The surface we are looking at combines a helix, the exposed edge of a strand and several nearby loops. It belongs to an acyl-CoA thioesterase from Halobacteriales, and a 76-residue minibinder covers it. Every structure and outcome here is a model's prediction, with no experiment behind it.

The target reads: MTATAPESRASVRLEESYTETSEVVMPTAGRGAPRYGRAGDAREAATNNLGRALGRWVLHRMDICGAIAARRFSRGQVVTAAIEGVDVHAPIDLGDIAVVTGYVYDIGHTSMDVRVDVRAERPGDGETRETASSDLTFVAIDADGESRPVPRLRCRSQREHDLMARGIDA

The starting binder reads: MNFNVKPSKEQMKLILKLVNAKSLEEFKEIMDELVKVIDSEDLFEFVLAKVWDMPDEFYNYALERYEEWVEEQRAQ

Structure prediction before any mutation:
Amino acid sequence: MTATAPESRASVRLEESYTETSEVVMPTAGRGAPRYGRAGDAREAATNNLGRALGRWVLHRMDICGAIAARRFSRGQVVTAAIEGVDVHAPIDLGDIAVVTGYVYDIGHTSMDVRVDVRAERPGDGETRETASSDLTFVAIDADGESRPVPRLRCRSQREHDLMARGIDA
Amino acid sequence: MNFNVKPSKEQMKLILKLVNAKSLEEFKEIMDELVKVIDSEDLFEFVLAKVWDMPDEFYNYALERYEEWVEEQRAQ
């Protein structure tokens, strides 16, 4: 019997791409320069534009989470092709836990649209609030950096249909 | 707040080279090239977001280029 299995994945469920990452928003030292560990820059945000400084850190977190979701979906390397409409709903406070979720809700031939949401969890009382959301587009690439086809997207459960609708509606 | 970034193929190629730089010297060279083709503040913010986790001397070099770039845009 031949040991080589054919490429069997013709479709991937939305839920298989679902990714959650968490990070504590920690202070930075100095004049707004990032520190090792790279918690949000509270001083920079307070002096220039609170949302803007935190935006870089939040954007970084969203890109990581989205990339993981896209890698899980496509089973390979990906690159960020676009970030659209970062919508900031509320500030993220220093010391909060930023919880980021991402999932693939639509595809092209080589591309994946990923909905990314950020919520802030206050450590003292466990209350959470939605703070930011965005749609990111990733392209699957091969080892040579050339684009490659992605699997088809499949939704089976009501939860997956609801999640897909949230991404499309965004 | 409307943040939108769609890097061109050239821009994305340089960003990927930047995040994969093996030394500070290489990083600086790539960053200087990238600055020449950055055409929006949102794209520069995306670059800073991409290199956020790199060592401080890498990130701070990029941040200094960002601050210079912004100042140059205001002078024009």

The binder's first strand pairs with the target's edge around I83 and G85, while its third helix lies against target R56, L59, H60 and D63. Substitutions always refer to the binder, and each mutant is built from and compared with the current lead, initially this starting design.

We begin with N2I+A49K+K50F+D56E. A49 sits against target L59 and H60, K50 forms a salt bridge with target D63, N2 grazes target V86, and D56 has no steady partner. Predicted affinity decreases. The pose shifts, and K49 takes over the bridge while F50 meets target V79 and T80. Binder D53 loses target H60, so the longer side chain at 49 may disturb a close fit between the helices.

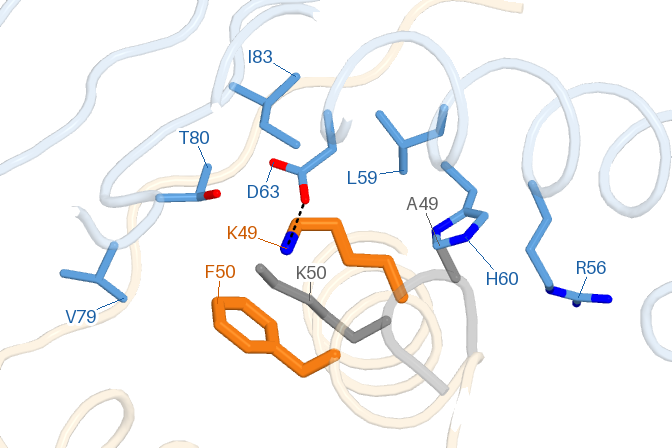
A49K+K50F near target L59, H60, D63 and T80, with old side chains gray, new ones orange and target residues blue. In every panel, a dashed line is a polar contact in that particular model; some don't hold up in repeat predictions, and the text doesn't count them.

Next comes N4S+F58Q. On the binder's strand, N4 hydrogen-bonds to the backbone of target G85; F58 makes no lasting contact. This mutant ranks higher and becomes the current lead. S4 bonds to target I83's backbone instead, and in the shifted pose binder D42 reaches target N49. The shorter side chain may let the strand settle, though the pair cannot be separated.

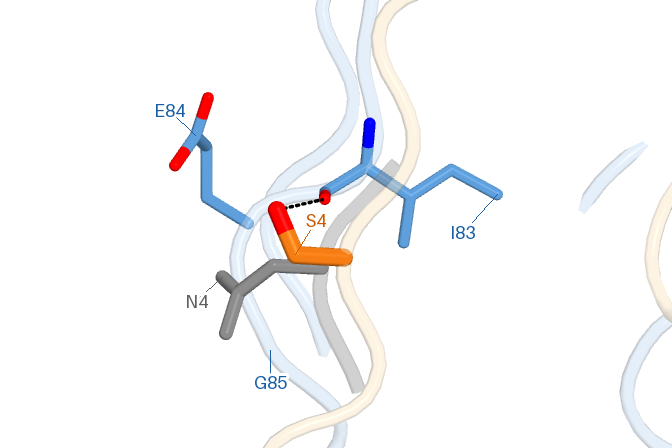
N4S beside target I83, E84 and G85.

In F3I+V5L+W52M, F3 starts among target L50, L59, I83 and V86, V5 pairs with target I83, and W52 spans target R31, A33, P34, R56, W57 and H60. The mutant is predicted to bind more weakly. The pose moves; L5 preserves its contacts, but I3 keeps only V86 from that cluster, and M52 loses A33 and P34. Smaller side chains probably cover these patches less well than aromatic rings.

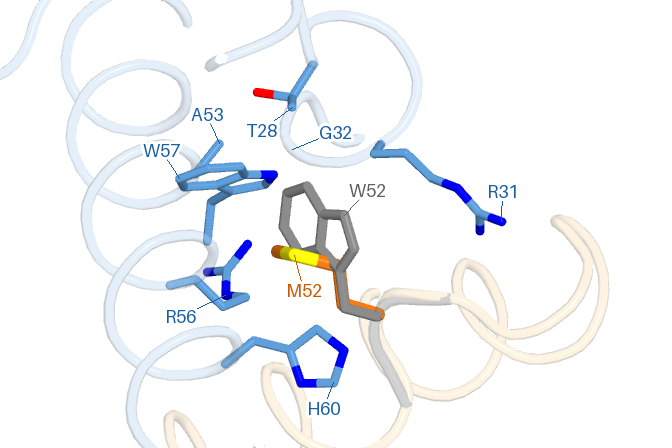
W52M with target R31, R56, W57 and H60.

Now take F3E+F46W+V51A+L63F. F3 occupies its hydrophobic cluster, F46 rests on target D63, T80 and I83, V51 has no partner, and L63 brushes target R56. Computed binding goes down sharply. No reliable pose emerges, leaving no new contacts to read. Burying a charge at position 3 is a plausible cause, as is crowding at 46.

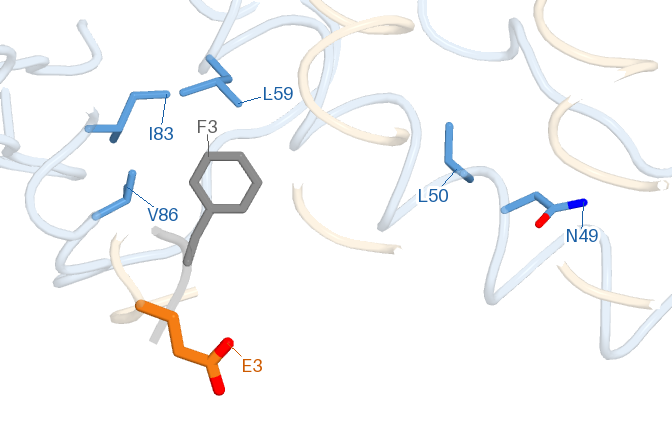
F3E and target L50, L59, I83 and V86.

Of the residues in K22S+M31L+F46Y+E64K, only F46 steadily touches the target, at D63, T80 and I83. The ranking is about the same, and the current lead stays. Y46 keeps those neighbors and hydrogen-bonds to D63 and T80, while binder M1 and D42 lose contacts. The hydroxyl seems to fit without a clear net benefit.

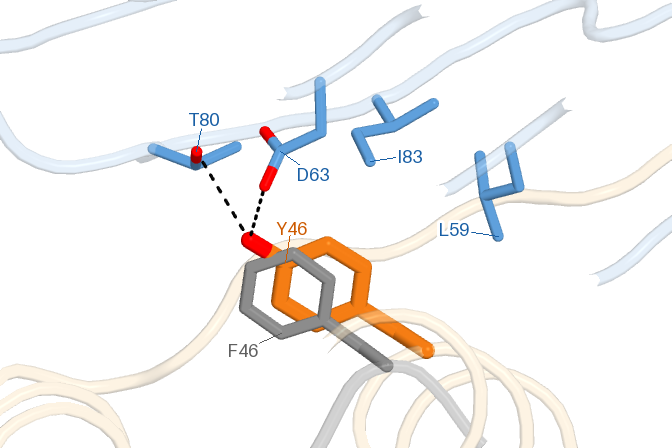
F46Y among target L59, D63, T80 and I83.

E45K+A49E+K50R+D53T addresses the face against the target helix. E45 bridges to target R56, A49 nestles against L59 and H60, K50 bridges to D63, and D53 engages H60 and R61. It scores far below the current lead, with no dependable placement. Repulsion is a likely contributor, since the original pose would put K45 near target R56 and E49 near target D63.

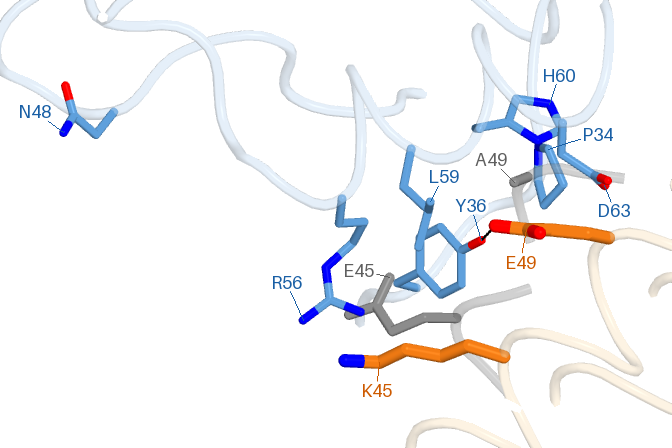
A49E+E45K with target R56, L59, H60 and D63.

Consider K6E+E45K+F46Y+W52M. K6 leans on target A82, E45 pairs with R56, F46 covers T80 and I83, and W52 lies across R56, W57 and H60. Predicted affinity decreases greatly, and again the pose is uncertain. F46Y was tolerated earlier, so suspicion falls on the charge reversals and the missing tryptophan.

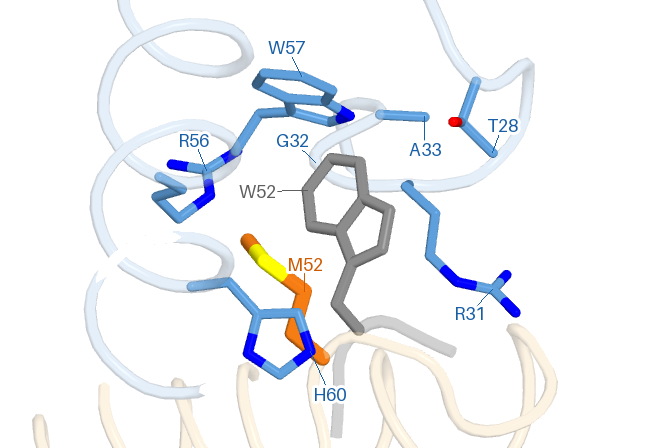
W52M alongside target R31, A33, R56, W57 and H60.

With E45L+A49E, we return to the salt bridge with target R56 and the alanine against target L59 and H60. The mutant ranks lower. L45 touches target L50, G51 and R56 but cannot pair charges. E49 gains a hydrogen bond to H60, yet sits close to the like-charged target D63. Both electrostatic changes could outweigh the added contact.

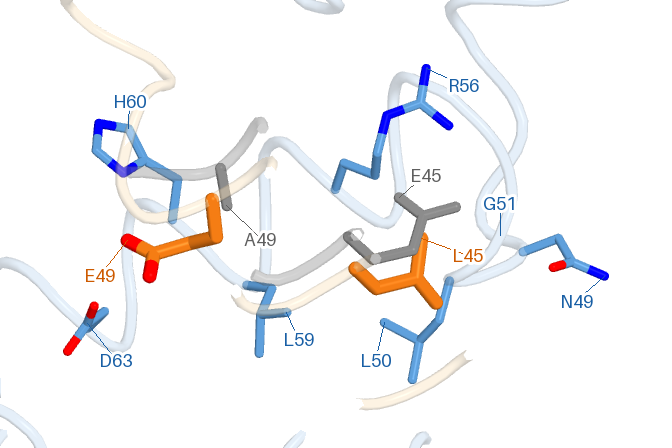
A49E+E45L near target L50, R56, H60 and D63.

In N2K+P7I+N60D, P7 only skims target T80 and A81, and neither asparagine has a steady partner. Computed binding goes up, and this becomes the current lead. I7 lies against T80 and A81 and makes a backbone hydrogen bond with A81. Proline lacks an amide hydrogen, so replacing it plausibly extends the strand pairing. K2 also bridges to target D87 and binder M12 reaches A81, so the credit may be shared.

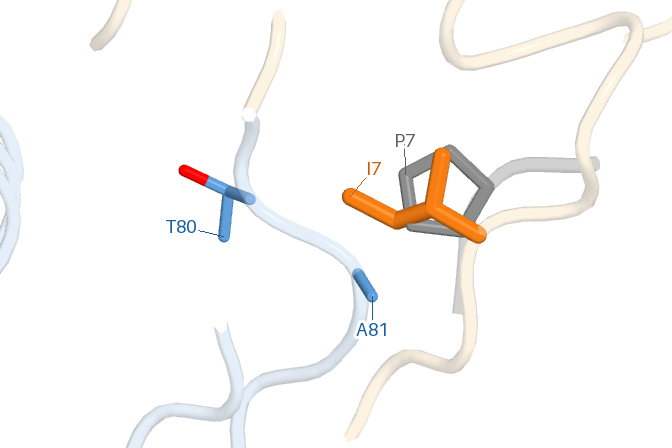
P7I beside target T80 and A81.

Next is M12I+K36E+F46Y. M12 covers target V79 and A81, F46 sits by target D63, T80 and I83, and K36 makes no steady contact. Predicted affinity is essentially unchanged, so nothing carries forward. I12 keeps the same partners, and Y46 repeats its hydrogen bonds. Those bonds may merely repay the cost of taking a hydroxyl out of water.

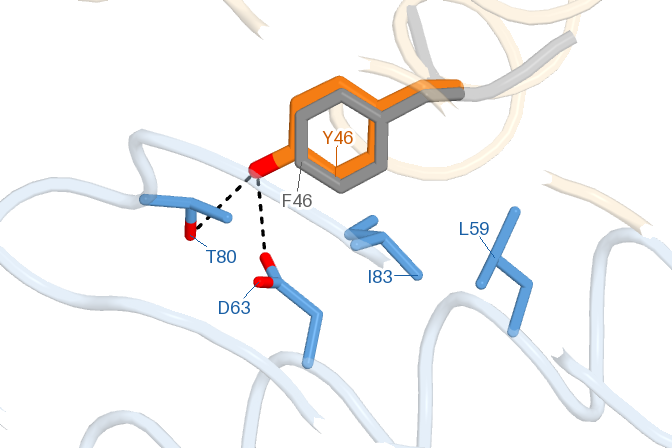
F46Y with target L59, D63, T80 and I83.

M12I+M31L+D60Q+E71K again involves the methionine over target V79 and A81, along with residues that have no stable contact. It scores above the current lead and replaces it. I12 retains its neighbors and Q60 just reaches target G30. The contacts do not explain the gain, and both M12I and M31L appeared earlier in mutants that ranked level.

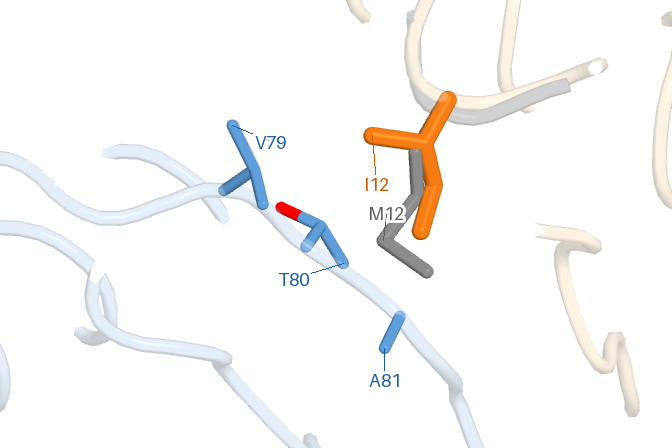
M12I next to target V79, T80 and A81.

Now F3T+I7F+E45I+M54F. F3 contacts target L59, I83 and V86, I7 pairs with A81, E45 bridges to R56, and M54's backbone bonds to R31. This one is predicted to bind more weakly. In a shifted pose, F7 and F54 keep their backbone bonds, but T3 loses the hydrophobic contacts and I45 only grazes R56 and L59. The missing ring and salt bridge are the likeliest costs.

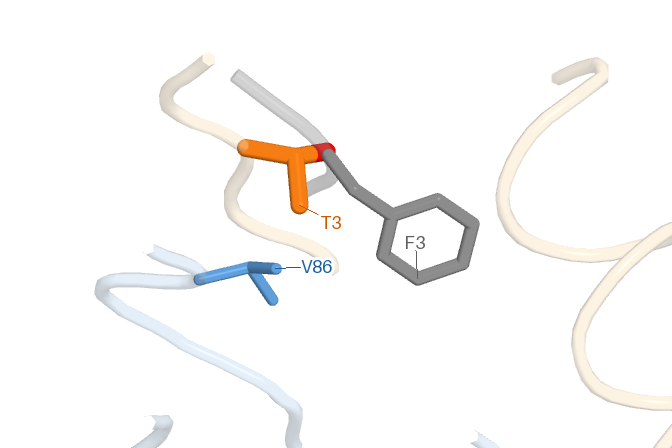
F3T near target V86, with the old binder laid onto the new pose.

In K2E+I12S+D56G+L63I, I12 covers target V79 and A81, D56 now bridges to target R31, L63 brushes target R56, and K2 no longer holds a steady partner. The mutant ranks lower. S12 bonds to target T80's backbone but loses A81, and G56 gives up the bridge. Less nonpolar cover and a lost charge pair may both matter, and glycine could loosen the binder's fourth helix.

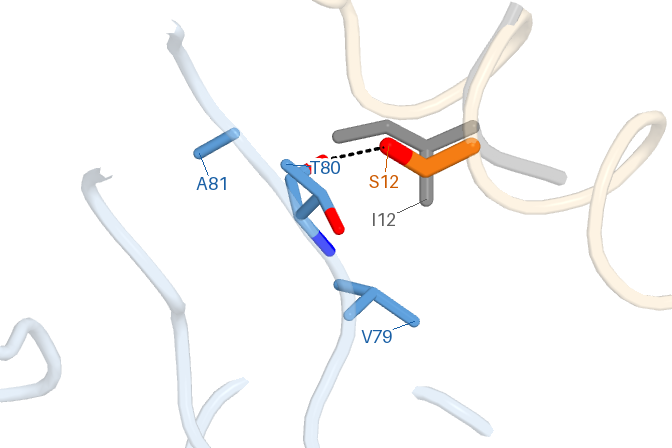
I12S with target V79, T80 and A81.

M1S+E45D+K50N+Q60H involves the salt bridges from E45 to target R56 and from K50 to target D63, plus light touches by M1 on target N49 and Q60 on target G30. Predicted affinity decreases. D45 bridges to both target R52 and R56, and binder H60 bonds to G30, but N50 hardly reaches D63. With the acid at 45 preserved, losing the lysine's charge pair looks the more likely cause.

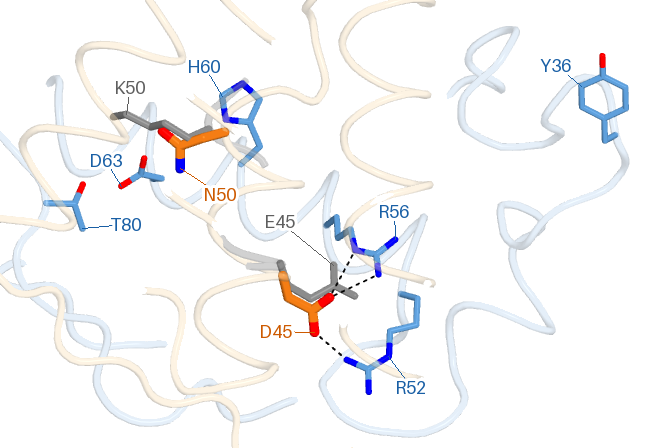
E45D+K50N among target R52, R56, H60 and D63.

Turning to I7L+F46L, I7 lies on target T80 and A81, and F46 on target L59, D63, T80 and I83. Computed binding holds about level, and the current lead remains. L7 keeps the backbone bond to A81, L46 retains only I83, and binder K50 gains a hydrogen bond to T80. Apparently position 46 can do without a ring.

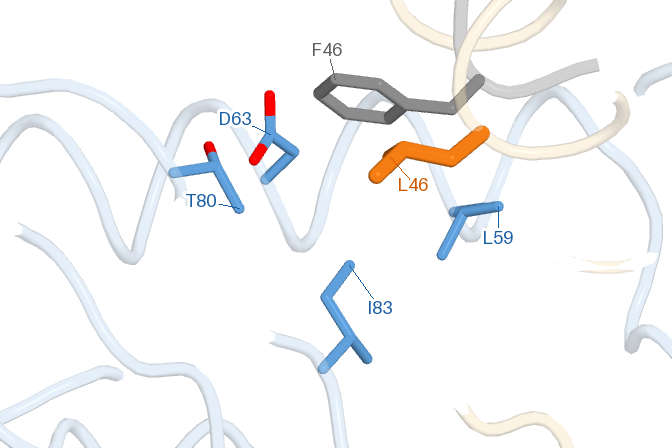
F46L beside target L59, D63, T80 and I83.

In K9Q+I12T+F46H+Y66W, K9 bridges to target E146, I12 covers V79 and A81, F46 occupies the site by I83, and Y66 skims R56. It scores below the current lead. Q9 loses the bridge, though binder K13 picks it up, and W66 meets target R52. T12 loses A81, as serine did, and H46 keeps just T80 and I83. More polar residues may suit these patches poorly.

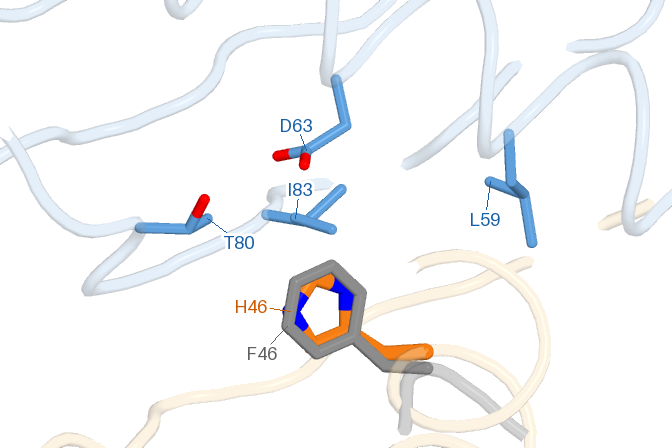
F46H with target L59, D63, T80 and I83.

E45D+L48W+W52Q centers on target R56, which all these residues touch; W52 also engages target R31, P34, W57 and H60. Computed binding goes down steeply. D45 keeps the salt bridge, but the pose shifts, W48 and Q52 make only glancing contact, and binder A49 loses its hydrogen bond to target H60. Glutamine probably cannot replace the broad indole surface, and extra bulk at 48 may add to the problem.

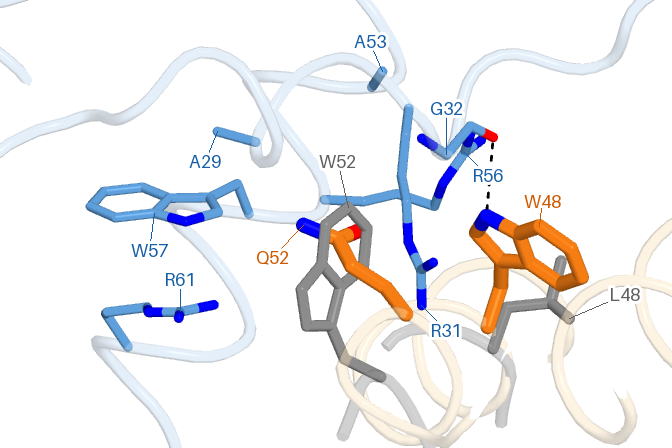
W52Q+L48W near target R31, R56, W57 and R61.

Take F3L+E45M+K50Q+M54A. F3 sits among target L59, I83 and V86, E45 and K50 bridge to R56 and D63, and M54 bonds to R31 through its backbone. The mutant is predicted to bind much more weakly. A54 keeps its bond, but L3 loses L59, M45 merely rests against R56, and Q50 scarcely meets D63. Removing both salt bridges while trimming the hydrophobic contact probably accounts for the drop.

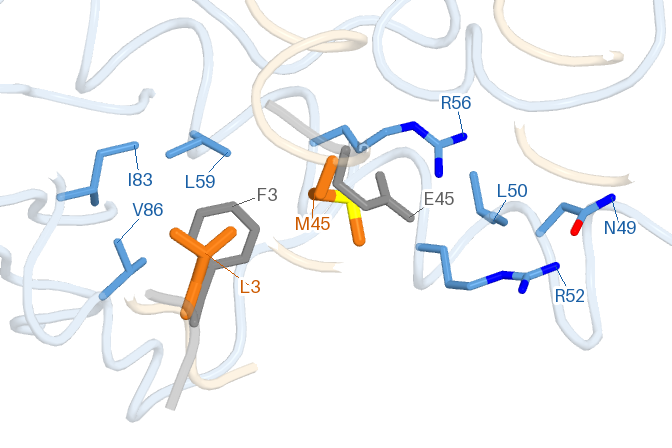
F3L+E45M with target R56, L59, I83 and V86.

The best design overall is therefore the lead established by M12I+M31L+D60Q+E71K. Relative to the start it carries N2K+N4S+P7I+M12I+M31L+F58Q+N60Q+E71K, ranks far higher and has a confidently modelled interface.

Its sequence is: MKFSVKISKEQIKLILKLVNAKSLEEFKEILDELVKVIDSEDLFEFVLAKVWDMPDEQYQYALERYEEWVKEQRAQ

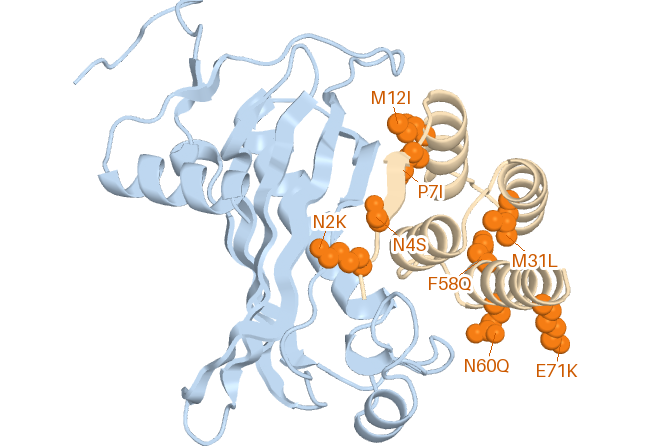
The final complex, with the target pale blue, the binder pale orange and side chains that differ from the start as orange spheres.

So what does this target want? Substitutions came in groups, which leaves individual roles as inferences. Along the target's strand edge, the predictions favor backbone pairing from binder positions 3, 5 and 7. They favor phenylalanine at 3 against target L59, I83 and V86, isoleucine or leucine over proline at 7, and a nonpolar residue at 12 covering target V79 and A81.

Across the target helix and neighboring loop, they favor an acid at binder position 45 for target R56, lysine at 50 for target D63, a small alanine at 49 and a broad tryptophan at 52. Binder L48, D53 and D56 support these through target R56, H60 and R31, respectively. Position 46 is more forgiving, with phenylalanine, tyrosine and leucine ranking alike. The changes to avoid, by these predictions, are neutralizing or reversing the salt bridges at 45 and 50, putting a long charged side chain at 49, making 12 small and polar, and shrinking the aromatics at 3 and 52.